Changing a nanobody step by step against a TIGR00725 family protein

The target, a TIGR00725 family protein from Betaproteobacteria: MPVGVIGPRVATEEQTRVAETIAHALARAGIAIVGGGKGGVMEAAARGAHRAGGVAIGLLPEDDAQRANRYLSVALPTGLGITRNSLIARSSLCLVAVGGGLGTLSEIALGLQWGKPVFAACDAPLVAGVETFASADVLLVRAARWLTMLA

The starting binder, a 125-residue nanobody: QVQLVESGGGSVQAGGSLRLSCAASGTFSSFLVVGWFRQAPGKEREGVAALIIPIDFPYYADSVKGRFTVSLDNAKNTVYLQMNSLKPEDTALYYCAATRRSIVSIFRPGDYDYWGQGTQVTVSA

Backbone model:
């Protein structure tokens, strides 16, 4: 199962850098990345996975893939609009939230409801149960520890 | 108790290379992070390179990026620091360190529970 990397469609430079780094590191280790397939953090995560030679999966809100970012390995049109956020949360082993607003909050809430870890950075929405980190390196160490517990 | 032992230090001319080794009495795969730190005379200990072991992901200090490479050989249970294009400012005592705990920063010495005694690297101009 993939790791979900979630965040805003329009990202700051820091959000872009952090999302790309996290996705790159996980994809380099053989872990597929799933997200919304659009811009901002979604694009940065797909780009990080792509540059690692790994897999980036996009669950797009539209009926077709015309607006997908160019870094996806797999682009899946869902036709569900913003409710496709539930599929991102459901299909993920855990969630990595890098910034974000209400869409990211919806994915966080569903992830927590379904008992999935949520690791956050760059001022992602604060919800009880989310683990928040100051930097990509600390987040990656924490996520890596949790992933070893699944083996 | 896990013990870490560094080796491979020595003297080289600027532009040269050295490979440091860190051996452990227990398996490195049981650690979360292994790091290389260095301390020059009169300076504070600083992080050089680190490896997040479960995902085999390296981090480098800006001063060594592109010149140094950290790696783990599981078969030999040894962590390496390959140091290329060495400069006089790389002269320091180099330490291997490891931890199984969560960290505050990957290059924060206080987050590492296990330390070697260090191996000296001297780079002549």
């Amino acid at each position: 199962m993939p790791v979900g990397v979630i965040g805003p469609r329009v990202a700051t430079e820091e959000q872009t850098r952090v999302a790309e780094t996290i996705a790159h590191a996980l994809a380099r280790a053989g872990i597929a990345i799933v997200g919304g397939g659009k811009g901002g953090v979604m694009e940065a995560a797909a780009r990080g996975a792509h540059r690692a030679g790994g897999v980036a999966i996009g669950l797009l809100p539209e009926d077709d893939a015309q607006r997908a970012n160019r870094y996806l390995s797999v682009a899946l049109p869902t036709g569900l609009g913003i409710t496709r956020n539930s599929l991102i949360a459901r299909s993920s082993l855990c969630l990595v939230a890098v910034g974000g607003g209400l869409g990211t909050l919806s994915e966080i809430a569903l992830g927590l409801q379904w008992g999935k870890p949520v690791f956050a950075a760059c001022d992602a929405p604060l919800v009880a149960g989310v683990e928040t980190f100051a930097s990509a390196d600390v987040l990656l160490v924490r996520a890596a520890r949790w992933l070893t517990m699944l083996a | 108790q896990v013990q870490l032992v560094e080796s491979g230090g020595g003297s080289v001319q600027a532009g040269g290379s050295l490979r440091l080794s860190c051996a452990a009495s227990g398996t490195f795969s049981s650690f979360l992070v292994v790091g290389w730190f260095r301390q020059a005379p009169g300076k504070e200990r600083e992080g050089v390179a680190a490896l997040i072991i479960p995902i085999d992901f390296p981090y480098y200090a800006d001063s060594v990026k592109g010149r140094f490479t950290v790696s783990l050989d599981n078969a030999k249970n040894t962590v390496y620091l390959q140091m290329n294009s060495l400069k006089p400012e790389d002269t320091a005592l180099y330490y291997c360190a490891a931890t199984r705990r969560s960290i505050v920063s990957i290059f924060r010495p206080g987050d590492y529970d296990y330390w070697g005694q260090g191996t000296q690297v001297t780079v002549s101009a």

The site lies on target helices, where nonpolar A25, A29, V138, L140, V141 and A144 are accompanied by polar T148 and charged R28, D137 and R145. The binder reaches it with all three of its loops: CDR1, CDR2 and CDR3. Residues are numbered sequentially along each chain, not by an antibody scheme.

Nothing here has been made or tested; all structures and binding effects are computed. Each step alters the baseline, the best design so far, and is compared with it.

The first step is I52M in CDR2, where the binder's isoleucine rests against target L140 and V141. With this change, the binder is predicted to end up binding far worse. No reliable bound arrangement emerges, so new contacts cannot be read. Methionine is also nonpolar, but its long, flexible chain may fit this patch less well than a compact, branched one.

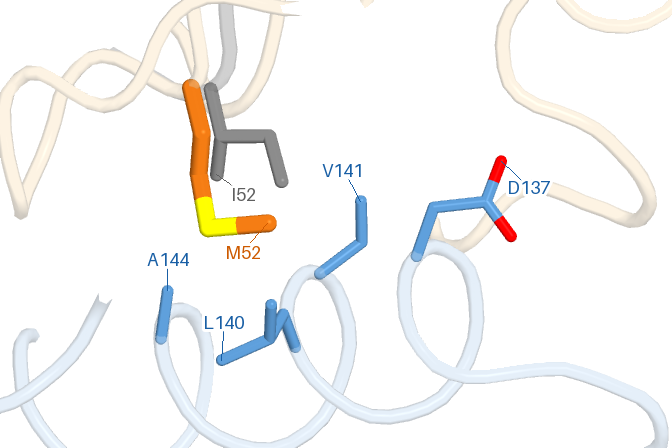
Binder change I52M beside target D137, L140, V141 and A144, with the old side chain gray, the new one orange and target residues blue. Only one of the repeated predictions is pictured each time, with dashes for its possible hydrogen bonds; the text goes by what most predictions agree on, which may be fewer bonds.

Next comes Y59F in CDR2. The tyrosine lies against target D137 and L140 and hydrogen-bonds to the D137 backbone. Our model estimates that the change boosts binding, and it joins the baseline. Phenylalanine gives up the hydrogen bond, keeps both packing partners and adds target T21, while binder F57 loses target L140 and binder I103 loses target V138. A hydroxyl must shed water to enter an interface, and this one may not repay that cost.

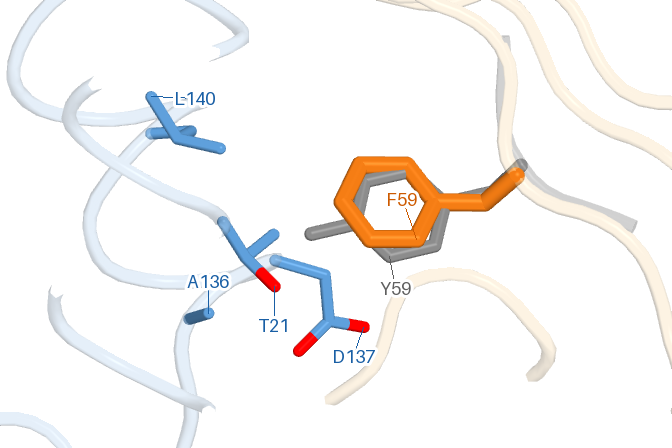
Y59F with target T21, A136, D137 and L140.

L32R replaces a CDR1 leucine that touches target V141 and R145. With arginine in place, the target is predicted to be engaged far worse than by the baseline. The complex is too uncertain to describe. A positive charge plausibly suits neither the nonpolar valine nor the positive arginine facing it.

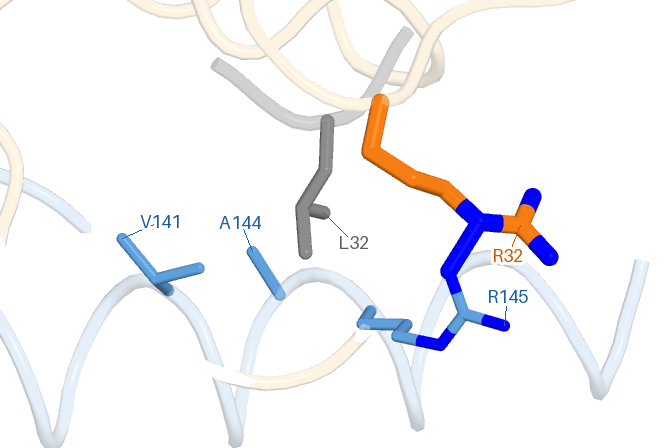
L32R with target V141, A144 and R145.

P54L and F59Y come together in CDR2. The proline sits against target A144 and T148, and the phenylalanine against target T21, D137 and L140. The model output for the pair is greatly impaired binding, with no dependable placement of the binder. The starting design docks with Y59, which casts suspicion on the leucine, though it is not tried alone.

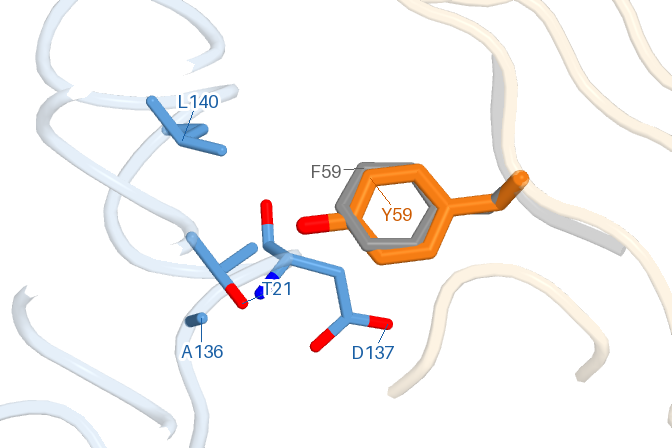
F59Y with target T21, A136, D137 and L140.

I103A shortens a CDR3 side chain that contacts target V141. This is probably a worse binder, according to the prediction. Alanine makes no lasting contact, although binder S102 now leans on target R145. A methyl group seems too short to cover the valine.

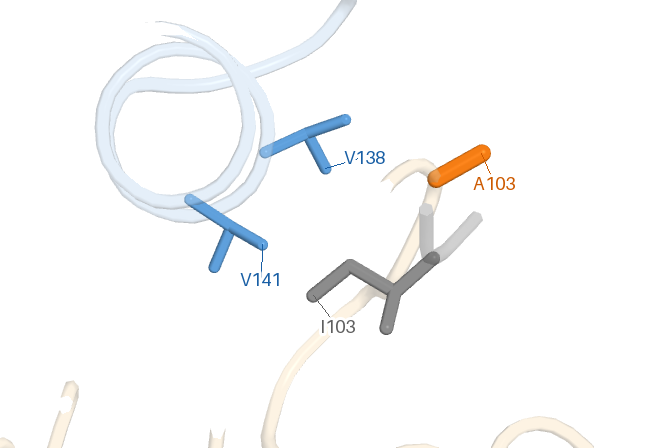
I103A with target V138 and V141.

I52P and F57Y alter two CDR2 residues: the isoleucine on target L140 and V141, and the phenylalanine on target H24, A25 and R28. As for this pair, the binder ends up with far weaker predicted binding. Y57 keeps the old partners, adds L140 and hydrogen-bonds to H24, but P52 holds only V141. Binder I55 leaves target A29, and binder S102 and I106 lose their hydrogen bonds to target R145 and D137. Such scattered losses suggest a shifted binder, with neither change singled out.

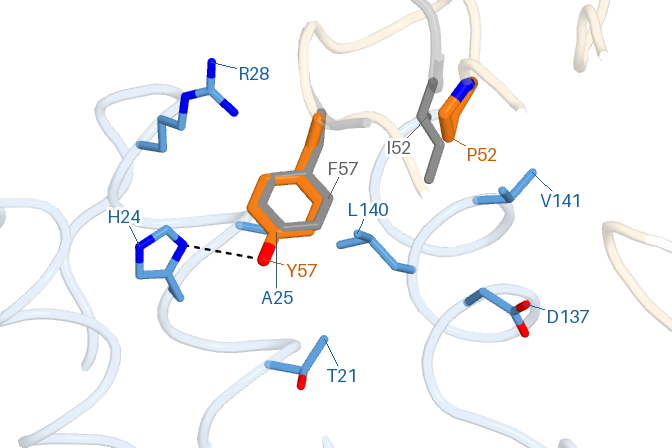
F57Y and I52P with target T21, H24, A25, R28, D137, L140 and V141.

P54M exchanges the proline on target A144 and T148 for methionine. Our model estimates that it diminishes binding. Methionine touches only T148, while binder I103 regains target V138. Proline's ring may both fit against the small alanine and hold the loop in shape, which a flexible chain would do less well.

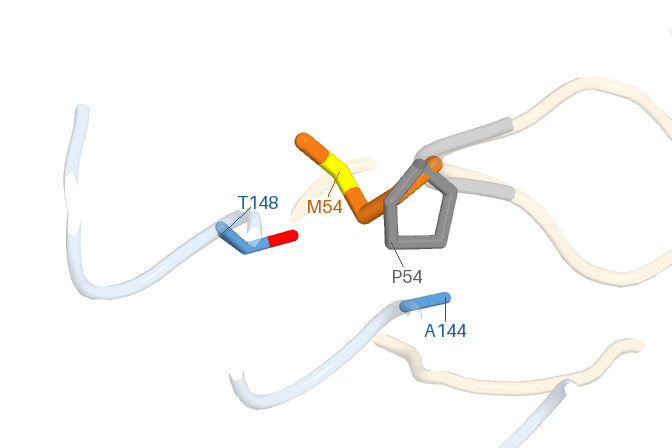
P54M with target A144 and T148.

S105V changes a CDR3 serine that only grazes target D137 and V138. With valine there, the target is expected to be engaged worse than by the baseline. The new side chain just brushes V138, and the contacts offer no clear explanation.

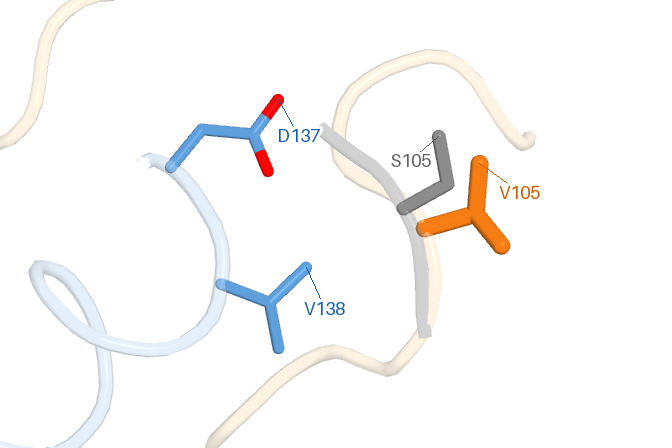
S105V with target D137 and V138.

F59Y is now paired with T99V. The phenylalanine meets target T21, D137 and L140, while the CDR3 threonine has no consistent partner. The model reports impaired binding. Y59 keeps D137 and L140 but loses T21, and V99 stays off the target. Binder F57 gains target L140, and a hydrogen bond to target R145 passes from binder S102 to the backbone of binder R101. The result agrees with the earlier preference for F59, leaving the role of T99V unknown.

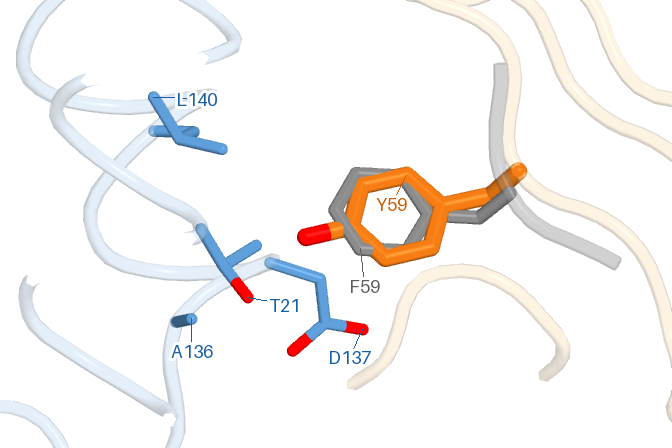
F59Y with target T21, A136, D137 and L140.

P58M replaces a CDR2 proline in glancing contact with target R28. The prediction marks this as probably a much worse binder. Methionine packs against R28 and binder D56 forms a salt bridge with it, but binder F57 loses its hold on that arginine. The proline may matter mainly for positioning the neighboring ring.

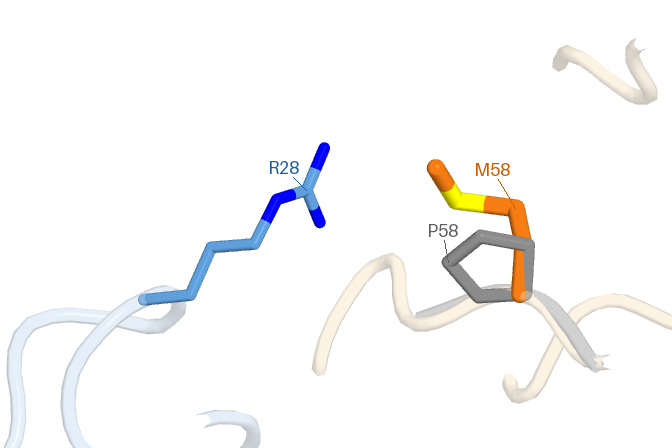
P58M with target R28.

Another step combines F59Y with V104P. The phenylalanine contacts target T21, D137 and L140, and the CDR3 valine skims target V138. Here the binder ends up binding worse in the model. Y59 hydrogen-bonds to the D137 backbone but loses T21, and P104 still skims V138. Binder L32 and F57 gain target A144 and L140, respectively, while binder I103 loses target V141 and binder I106 loses its hydrogen bond. Proline may distort CDR3, but the tyrosine could also account for the decline.

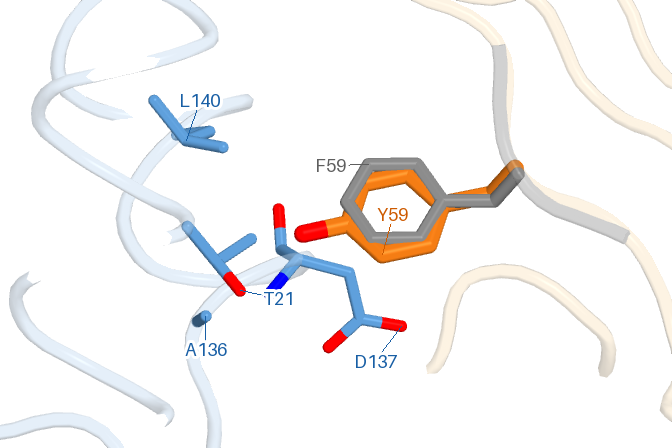
F59Y with target T21, A136, D137 and L140.

I106L alters a CDR3 residue that packs against target D137 and hydrogen-bonds to it through the binder backbone. Our model estimates that binding stays about the same, so the baseline stands. Leucine keeps the packing without the hydrogen bond, suggesting that this bond is dispensable here.

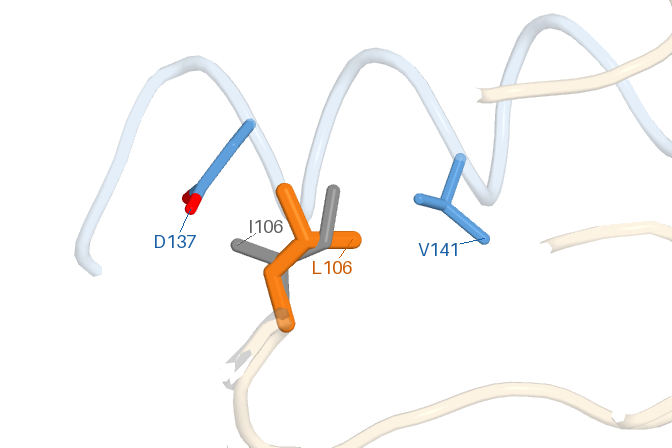
I106L with target D137 and V141.

P54K is then combined with I106L, replacing the proline on target A144 and T148 and the isoleucine on target D137. With both in place, predicted engagement is worse than for the baseline. K54 touches only T148, and L106 again packs without its hydrogen bond. Since I106L alone is about neutral, lysine is the likely cause, missing A144 just as methionine does.

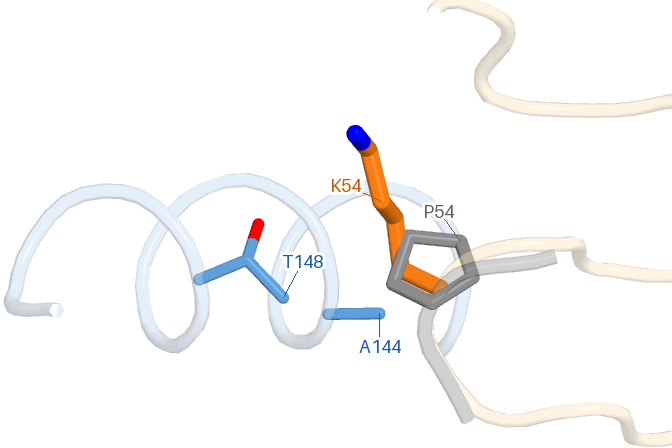
P54K with target A144 and T148.

P54S puts a small polar residue in place of the proline on target A144 and T148. The model output is impaired binding. Serine hydrogen-bonds to T148 and binder I103 picks up target V138, but the proline's packing is gone. Long and short replacements both lose A144, which points to the ring's particular shape or rigidity.

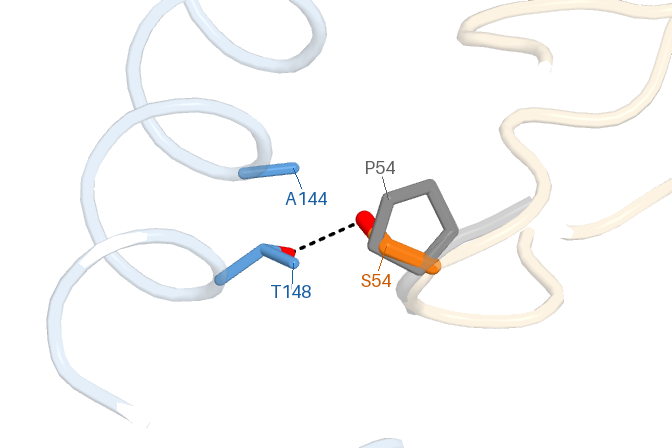
P54S with target A144 and T148.

I55F and P58R change the CDR2 isoleucine on target A29 and A144 and the proline at the edge of target R28. The computed verdict is a probably worse binder. F55 leaves A29 and touches target I31, A144, L147 and T148, while R58 presses against the like-charged R28. Binder D56 gains a salt bridge to R28, and binder F57 trades target H24 and R28 for L26 and L140. Repulsion or a displaced F57 could outweigh the added packing, but the two changes cannot be separated.

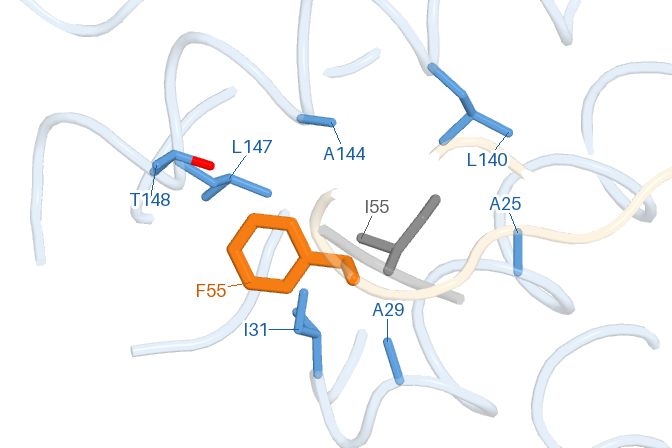
I55F with target A25, A29, I31, L140, A144, L147 and T148.

F57L removes the CDR2 ring that lies against target H24, A25 and R28. With leucine, the binder is predicted to end up binding far worse, and no trustworthy complex is found. A broad, flat ring probably covers this stretch of helix in a way that leucine cannot.

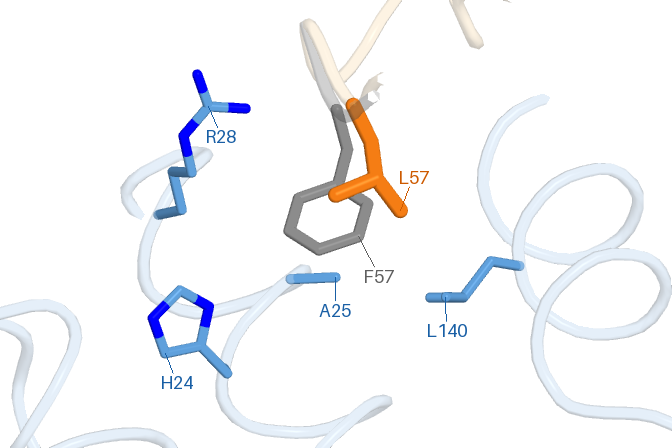
F57L with target H24, A25, R28 and L140.

L32I and R101G are made together. The CDR1 leucine touches target V141 and R145, and the CDR3 arginine has no stable contact. Our model estimates that the pair boosts binding, and both changes enter the baseline. I32 keeps the same partners, the G101 backbone hydrogen-bonds to R145, and binder I103 regains target V138. Glycine may let the loop settle while removing a positive charge near R145, or isoleucine may fit more snugly; neither can be credited alone.

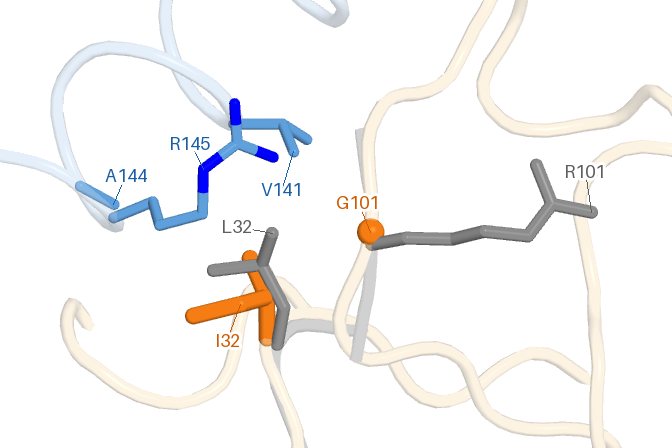
L32I and R101G with target V141, A144 and R145.

I52N makes the CDR2 residue on target L140 and V141 polar. With asparagine in place, the target is predicted to be engaged far worse than by the baseline, which is kept. N52 hydrogen-bonds to the L140 backbone but loses the packing, and binder I106 loses its hydrogen bond to target D137. Together with the methionine and proline results, this suggests a need for both isoleucine's shape and its nonpolar surface.

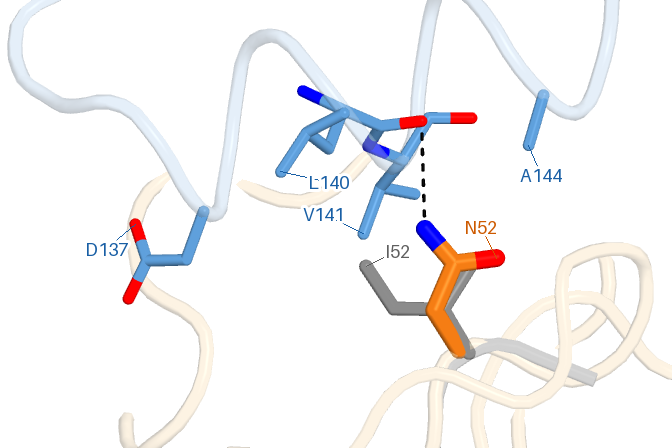
I52N with target D137, L140, V141 and A144.

The best design carries L32I, Y59F and R101G, and is predicted to bind far better than the starting one, with a confidently modelled interface.

Its sequence: QVQLVESGGGSVQAGGSLRLSCAASGTFSSFIVVGWFRQAPGKEREGVAALIIPIDFPFYADSVKGRFTVSLDNAKNTVYLQMNSLKPEDTALYYCAATRGSIVSIFRPGDYDYWGQGTQVTVSA

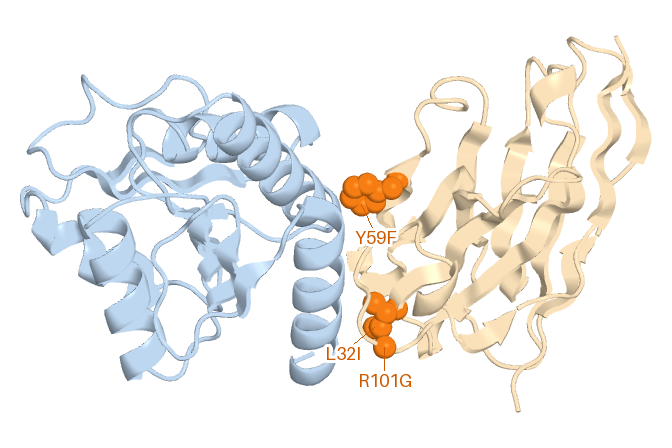
The whole final complex, with the target pale blue, the binder pale orange and the side chains that differ from the start as orange spheres.

The predictions favor close nonpolar coverage of target V138, L140 and V141, supplied by branched side chains at binder I32, V33, I52 and I103. In CDR2, they favor proline at 54 against target A144 and T148, an aromatic ring at 57 against target H24, A25 and R28, proline beside it at 58, and phenylalanine over tyrosine at 59 against target D137 and L140. Binder I55 covers target A29 and A144. The binder backbone at D56, G101 and I106 hydrogen-bonds to target R28, R145 and D137, respectively, although leucine serves about equally at 106 without that bond.

The predictions argue against placing positive side chains beside target R28 or R145, replacing the prolines at binder 54 and 58, or shrinking binder F57 or I103. They also discourage trading fitted packing for a new hydrogen bond, as at binder positions 52 and 54.